# Reshaping a minibinder for a fungal enzyme

The target is a putative gamma-glutamylcyclotransferase from the leotiomyceta fungi. Its site combines aromatic side chains with charged helices and stretches of loop.

Target sequence: MIPPAPPPPLPKTRLPALSSLLPPSASTANASQSGFTPCFFFFYGSLMDPELLQTVLGLPEAPVVRDCWVEGFSTKMWGIYPTLIPRERGKVPGTTSKINEMSHFLRLQEYEGSAYTWCTCDIELGNGETIPGCRTFCWAGDPQSQDLEEGTFDLARYQKYFKASVVRKDWLMPI

Starting 72-residue minibinder: SKEEKEEVIEELQEILFEGVQIVRKNKGPSEEAKKMLNSIIKEVEEKMEEYDDEEIKDMVDYYMEFLNKFIR

Predicted starting complex, target first:
């Protein structure tokens, strides 16, 4: 069978939140008022770096991040970027930080781009605590896409080569 | 010199970053996006003929593998 060549559309679970935030046609009703509730996000790629997260969100100081993991996913590589695909009994380490504003969520979406969508997850902390109802960015397409390869994300190499470009870019979105 | 090397790295980073953003923001390669990426790849390849530095080459090769996959 031919795997899906084009990236698939965003999952339905994202449409209400995305529609709640900015899309002109969807936001005319309820999107601008009720699309985002503050929640913890799970990060497993470049945004594990607090300075990169600060820059993307436009924060005056680097946010507090905590080490954690999520279950039910595994990591694949889309080129140099990691992505999550569903995997029963999978476990992925990363960091978490609370996202408090709709504008910050929109900046995350812009940073992640169209190859990613968001989904819900429960974040596990090392002391046995679980934060339910969290979000993470995951692969928007077919989990078996030929674009995905086995591998590990090299955060240090990303920081060495591309962090400066990310820090210099204006990530602000029109409000 | 170190100062010249840092300027070359920054210049290549900006070019490569533009290419990466094109890939990340498109749901798939459009003809226009492929044309822009091919122009970026050609520019990087030409600049790389002027430099013989292992760090610069490693950086460029890392991202060019990604960009080339997107083109075909």
């Amino acid at each position: 069978m031919i795997p899906p060549a084009p990236p698939p559309p965003l999952p339905k679970t994202r449409l209400p939140a995305l529609s709640s935030l900015l899309p002109p046609s969807a936001s005319t009703a309820n999107a601008s008022q009720s699309g985002f509730t503050p929640c913890f996000f799970f990060f497993y790629g470049s945004l594990m770096d607090p300075e990169l997260l600060q820059t993307v969100l436009g924060l005056p100081e680097a946010p507090v991040v905590r080490d954690c993991w999520v279950e039910g996913f595994s990591t694949k590589m889309w080129g140099i970027y990691p992505t999550l695909i569903p995997r029963e009994r999978g476990k992925v380490p990363g960091t978490t930080s609370k996202i408090n504003e709709m504008s910050h969520f929109l900046r995350l979406q812009e940073y992640e781009g169209s190859a990613y969508t968001w989904c819900t997850c429960d974040i596990e902390l090392g002391n046995g605590e679980t934060i339910p109802g969290c979000r993470t960015f995951c692969w928007a397409g077919d989990p078996q896409s030929q674009d995905l390869e086995e591998g590990t994300f090299d955060l240090a190499r990303y920081q060495k080569y591309f962090k400066a470009s990310v820090v210099r870019k204006d990530w602000l979105m029109p409000i | 010199s170190k100062e010249e090397k840092e300027e070359v790295i920054e210049e290549l980073q900006e070019i490569l970053f533009e290419g990466v953003q094109i890939v990340r923001k498109n749901k798939g390669p459009s003809e226009e996006a492929k044309k822009m990426l091919n122009s970026i790849i050609k520019e990087v390849e030409e600049k790389m003929e002027e430099y013989d530095d292992e760090e610069i080459k490693d950086m460029v090769d890392y991202y060019m593998e990604f960009l080339n996959k997107f083109i075909r």

The binder's helices 1 and 3, with the loop after helix 1, face a target surface that includes W78, Y81, S114, Y161, F162 and R168. All structures and binding outcomes here are computer predictions, not measurements. Each trial mutates the parent, the best design so far.

## Trial 1: Y63F

Problem: Binder Y63, in helix 3, rests on target F162. Does its hydroxyl matter?

Solution: Predicted affinity holds steady, and the parent stays. F63 touches target Y161 and F162, suggesting that the ring is enough.

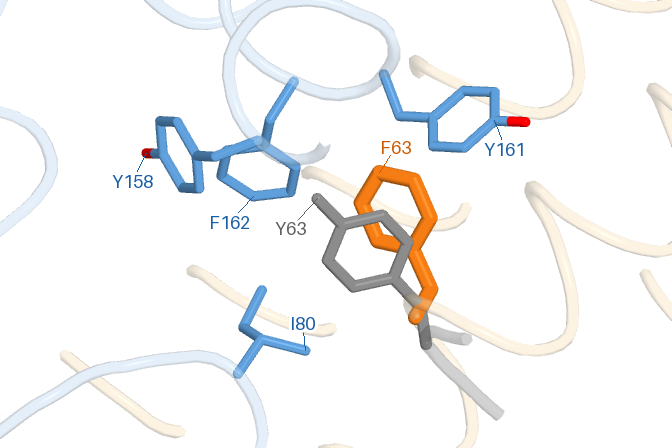
Y63F near target Y161 and F162, with the old side chain gray, the new one orange and target residues blue. Each close-up shows one of several predicted models, with close polar atoms joined by dashes; the description keeps to bonds found in a majority of the models.

## Trial 2: Y62M/Y63I/F66W

Problem: In helix 3, Y62 touches target I80 and R157, Y63 meets target F162, and F66 covers target W78, G79 and Y81. What if all three change?

Solution: The variant scores far below the parent and cannot be placed reliably. Lost tyrosine rings or tryptophan's bulk may spoil the fit.

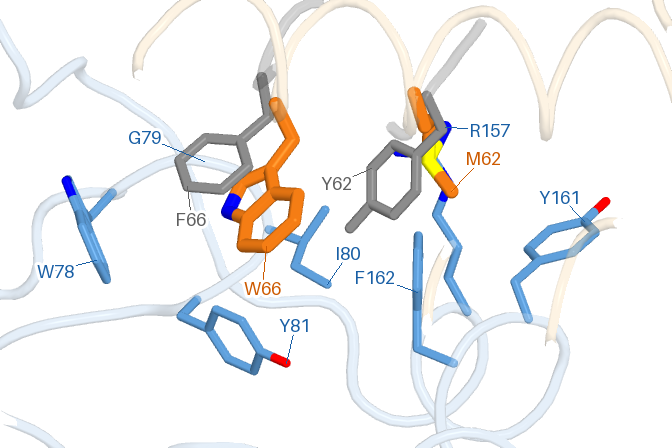
Y62M and F66W near target W78, I80, Y81 and R157.

## Trial 3: K25R

Problem: K25, ending helix 1, forms a salt bridge with target E110. How does arginine compare?

Solution: It scores about level and is not kept. The bridge gives way to a hydrogen bond from R25's backbone to target S114, so that charge pair seems dispensable.

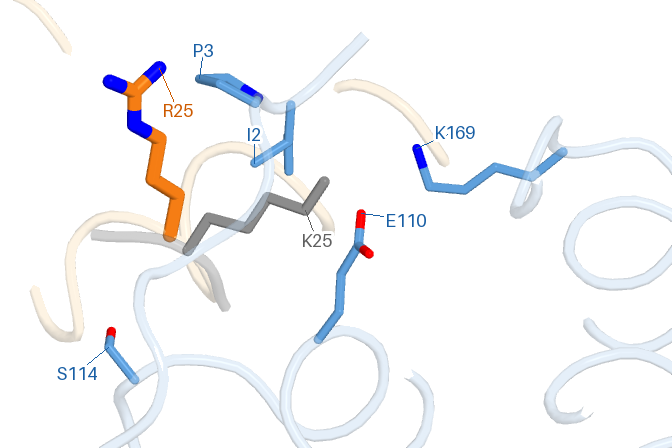
K25R near target E110 and S114.

## Trial 4: Q21M/V23E/N26D

Problem: In helix 1, Q21 grazes target K169 and W171, and V23 contacts target W78. The backbone of loop residue N26 hydrogen-bonds to target S114. What do methionine and two acids do?

Solution: Predicted affinity decreases, leaving no trustworthy pose. A charge against target W78 may be costly, though no mutation is isolated.

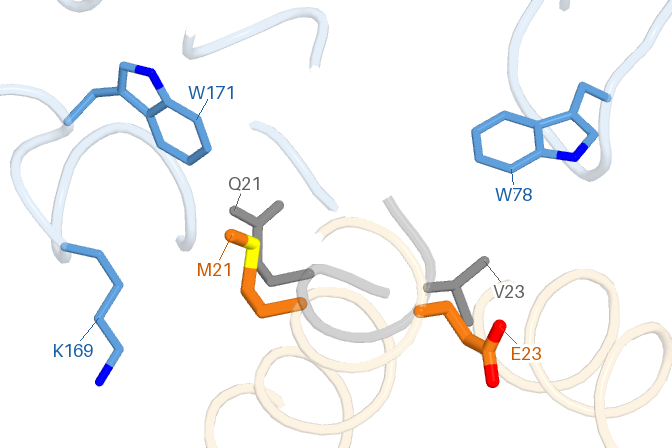
Q21M and V23E near target W78, K169 and W171.

## Trial 5: R24F/E55M

Problem: R24, in helix 1, lies against target W78 and Y81 and hydrogen-bonds to the target backbone at Y111 and S114. E55, in helix 3, brushes target K160 and Y161. How do nonpolar replacements fare?

Solution: They score far below the parent, with no dependable pose. One plausible cause is that phenylalanine lacks arginine's flexible reach and hydrogen-bonding tip.

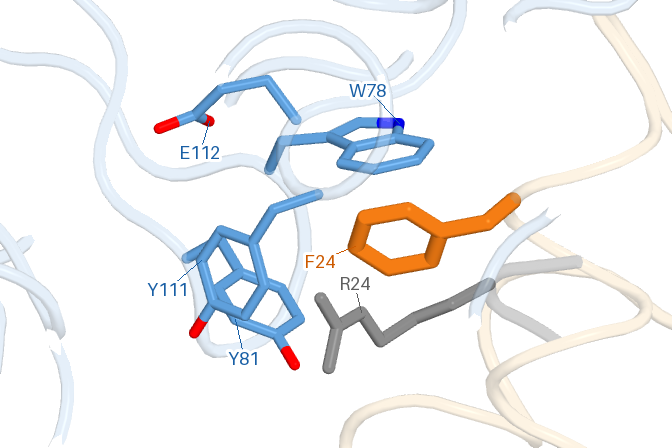
R24F near target W78, Y81, Y111 and E112.

## Trial 6: R24K

Problem: What if binder R24, spanning those target rings and backbone groups, becomes lysine?

Solution: Predicted affinity is about the same, so arginine stays. K24 loses the bond to target S114 but keeps the W78, Y81 and Y111 interactions and touches E112. Either long, positive side chain appears to serve.

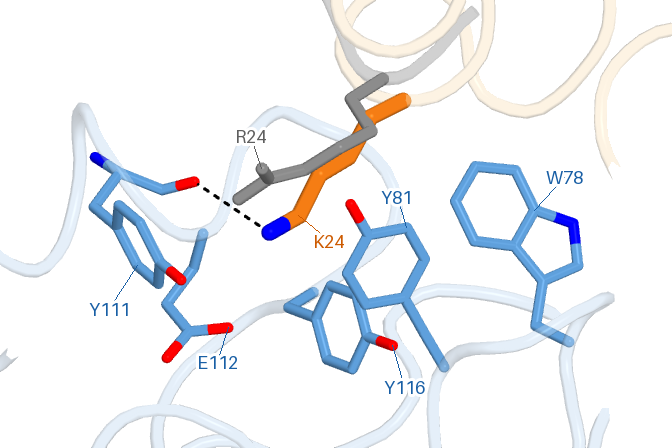
R24K near target W78, Y81, Y111 and E112.

## Trial 7: Q13N

Problem: Q13, in helix 1, hydrogen-bonds to the backbone of target Y161. What does shortening it do?

Solution: The variant roughly ties with the parent, which stays. N13 makes the same bond, so either amide apparently reaches.

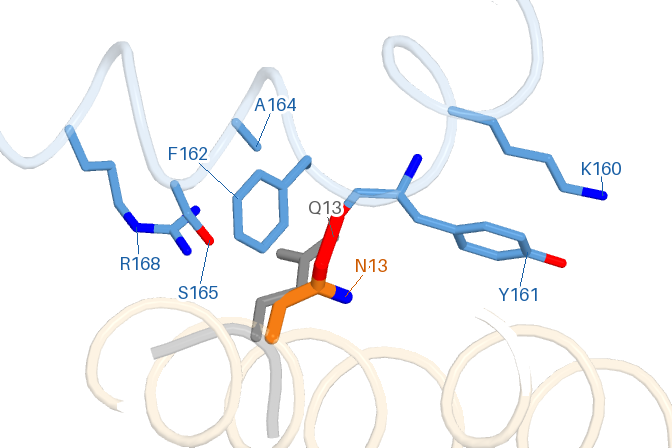
Q13N near target Y161 and S165.

## Trial 8: Q21W

Problem: Binder Q21 only skims target K169 and W171. What happens with tryptophan here?

Solution: Predicted affinity increases, making this the parent. W21 settles against target Y111, K169 and W171, and binder F70 now meets target W78. The broad ring probably buries surface that glutamine leaves open.

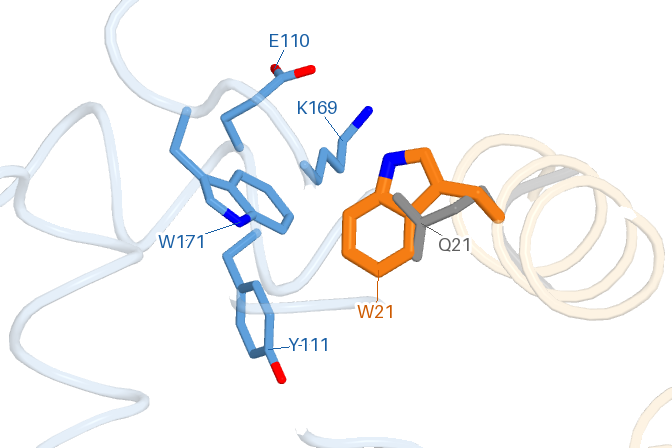
Q21W near target Y111, K169 and W171.

## Trial 9: L16A/K27P

Problem: L16, in helix 1, has no lasting target contact. Loop residue K27 touches target S114 and hydrogen-bonds to it through its backbone. How do alanine and proline compare?

Solution: The pair scores above the parent and is carried forward. A16 meets target F162 and P27 meets target W78 and A115, while binder Q13 loses its bond to target Y161. Proline may stiffen the loop, and alanine may allow a closer approach.

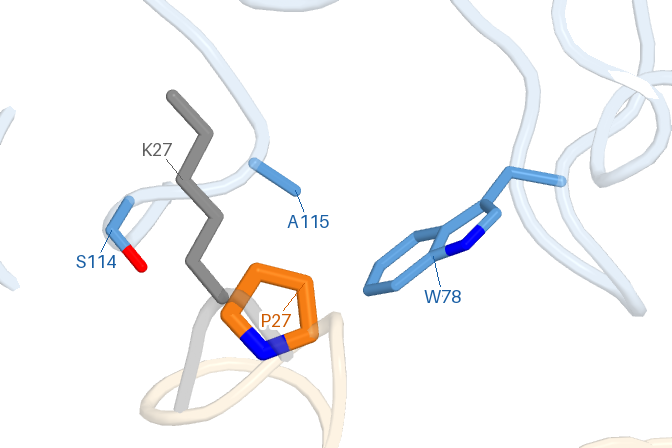
K27P near target W78, S114 and A115.

## Trial 10: F17L/P27K/E55M

Problem: F17, in helix 1, nestles among target F162, S165, V166, K169 and W171. Binder P27 touches target W78 and A115, and binder E55 grazes target Y161. What follows from replacing them?

Solution: Predicted affinity decreases. Among target residues, L17 retains only F162 and S165, K27 trades W78 for S114, and M55 leans on Y161. Lost packing at positions 17 and 27 probably outweighs any gain.

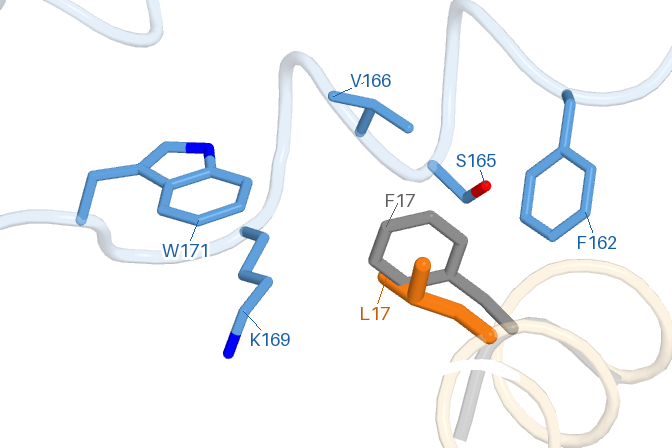
F17L near target F162, S165, V166, K169 and W171.

## Trial 11: F17N/V23I

Problem: Binder F17 fills the patch around target V166, and binder V23 touches target W78. What do asparagine and isoleucine bring?

Solution: A large decrease in predicted affinity follows. I23 keeps its contact, but N17 reaches only target F162 and S165, and binder E10 loses its salt bridge to target R168. Removing the ring is the likelier cause.

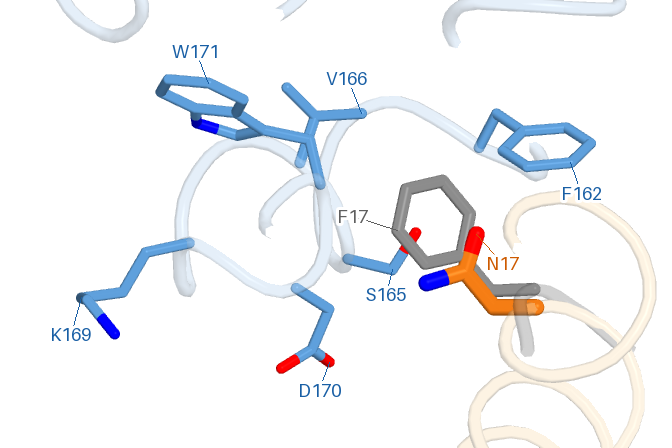
F17N near target F162, S165, V166 and W171.

## Trial 12: W21Q/D61E/F66S

Problem: Binder W21 contacts target Y111 and W171. In helix 3, D61 has no stable target partner, and F66 covers target W78 through Y81. What if glutamine returns, the acid lengthens and F66 shrinks?

Solution: The variant scores far above the parent and replaces it. S66 touches target I80 and F162, E61 brushes target R157, and Q21 again skims target K169 and W171. These contacts do not explain the gain, though less bulk at 66 might let helix 3 seat better.

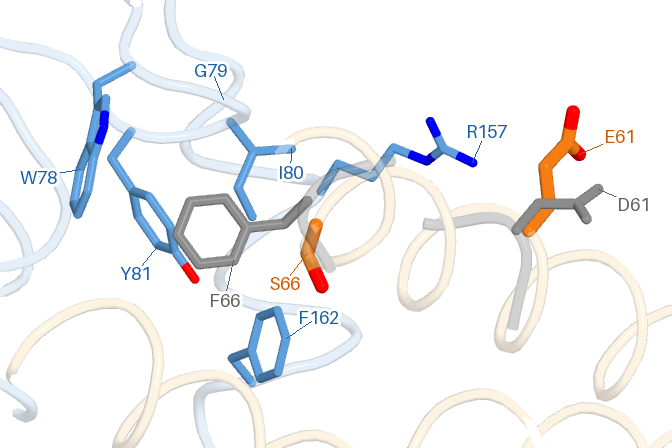
F66S and D61E near target I80, R157 and F162.

## Trial 13: M59L

Problem: M59, in helix 3, leans on target Y161. Does leucine make a difference?

Solution: Predicted affinity increases, and L59 is kept. It still touches target Y161. Elsewhere, binder E10 regains target R168 and binder E14 bonds to target S165, while some contacts disappear, including binder D58's bridge to target R157. The branched side chain may subtly reseat the helices.

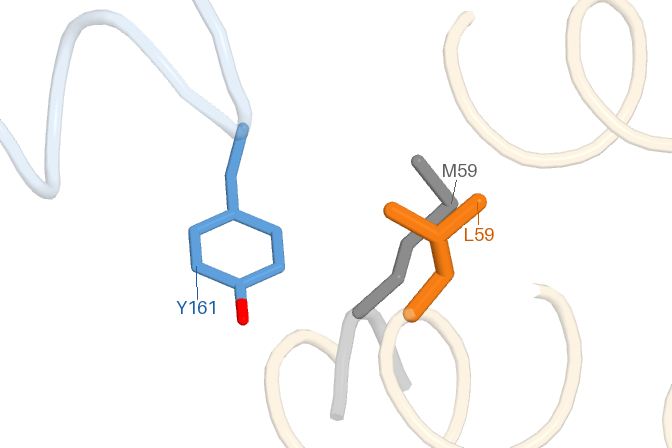
M59L beside target Y161.

## Trial 14: E10D/P27M

Problem: E10, in helix 1, lies along target R168 and pairs with its charge. Binder P27 touches target W78, S114 and A115. How do a shorter acid and methionine fare?

Solution: Predicted affinity decreases sharply. D10 keeps the salt bridge without the packing, while M27 leaves target W78 and reaches target A140. A looser loop or the acid's shorter reach could be responsible.

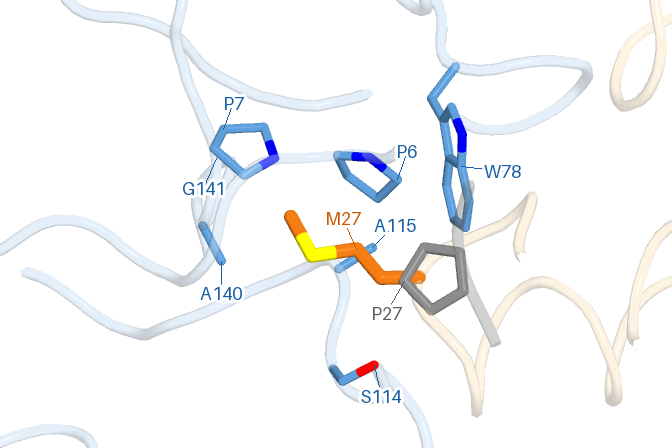
P27M near target W78, S114, A115 and A140.

## Trial 15: Q13K/P29G/K69L

Problem: Binder Q13 now hydrogen-bonds to target S165 and R168. Loop residue P29 lacks a consistent target contact, and K69, in helix 3, touches target G79 and I80. What does changing them do?

Solution: The variant scores far below the parent. The pose shifts, K13 loses those bonds, and L69 meets target W78, G79 and Y81. Lysine may be repelled by target R168, and glycine may slacken the loop.

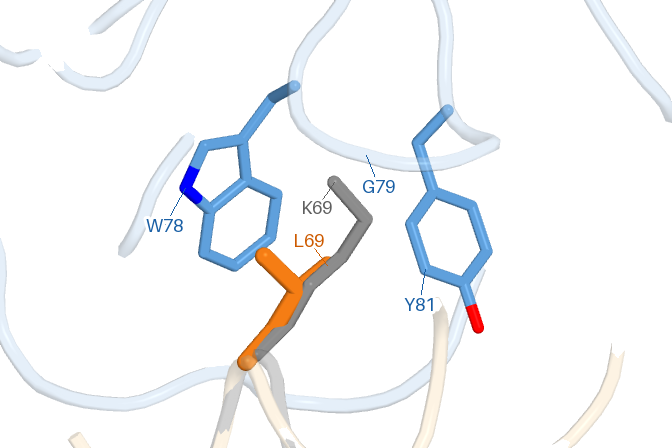
K69L near target W78, G79 and Y81, with the old binder laid onto the new pose.

## The resulting design: L16A/K27P/M59L/D61E/F66S

The best design comes from trial 13 and scores far above the start, with a confidently predicted interface.

Final sequence: SKEEKEEVIEELQEIAFEGVQIVRKNPGPSEEAKKMLNSIIKEVEEKMEEYDDEEIKDLVEYYMESLNKFIR

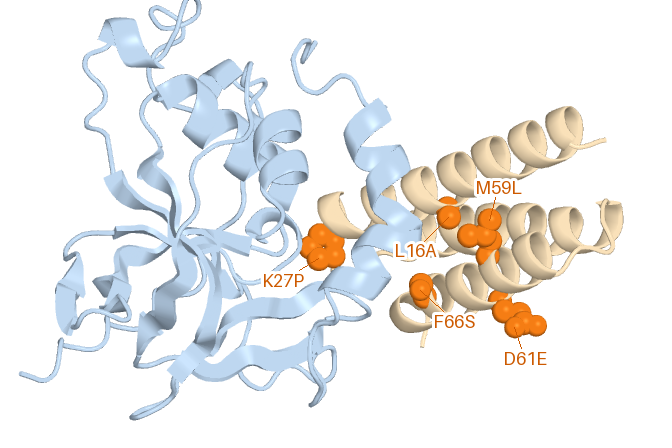
The final complex, with the target pale blue, the binder pale orange and side chains that differ from the start as orange spheres.

## What does this target want?

In binder helix 1, the predictions favor an aromatic ring at 17 against target V166, K169 and W171, and a long, positive side chain at 24 that crosses target W78 and Y81 to reach the Y111 backbone. The best design also surrounds target R168 with glutamates at 10 and 14 and an amide at 13, and sets nonpolar V23 and P27 against target W78.

In helix 3, they favor leucine at 59 and aromatic rings at 62 and 63 around target Y161 and F162. A small residue at 66 accompanies the large gain, and binder F70 ends up covering target W78, G79 and Y81.

They disfavor designs that shrink binder F17, replace P27, strip the rings from 62 and 63, or place an acid at 23, phenylalanine at 24 or lysine at 13. Each warning comes from combined mutations, so individual blame remains an inference.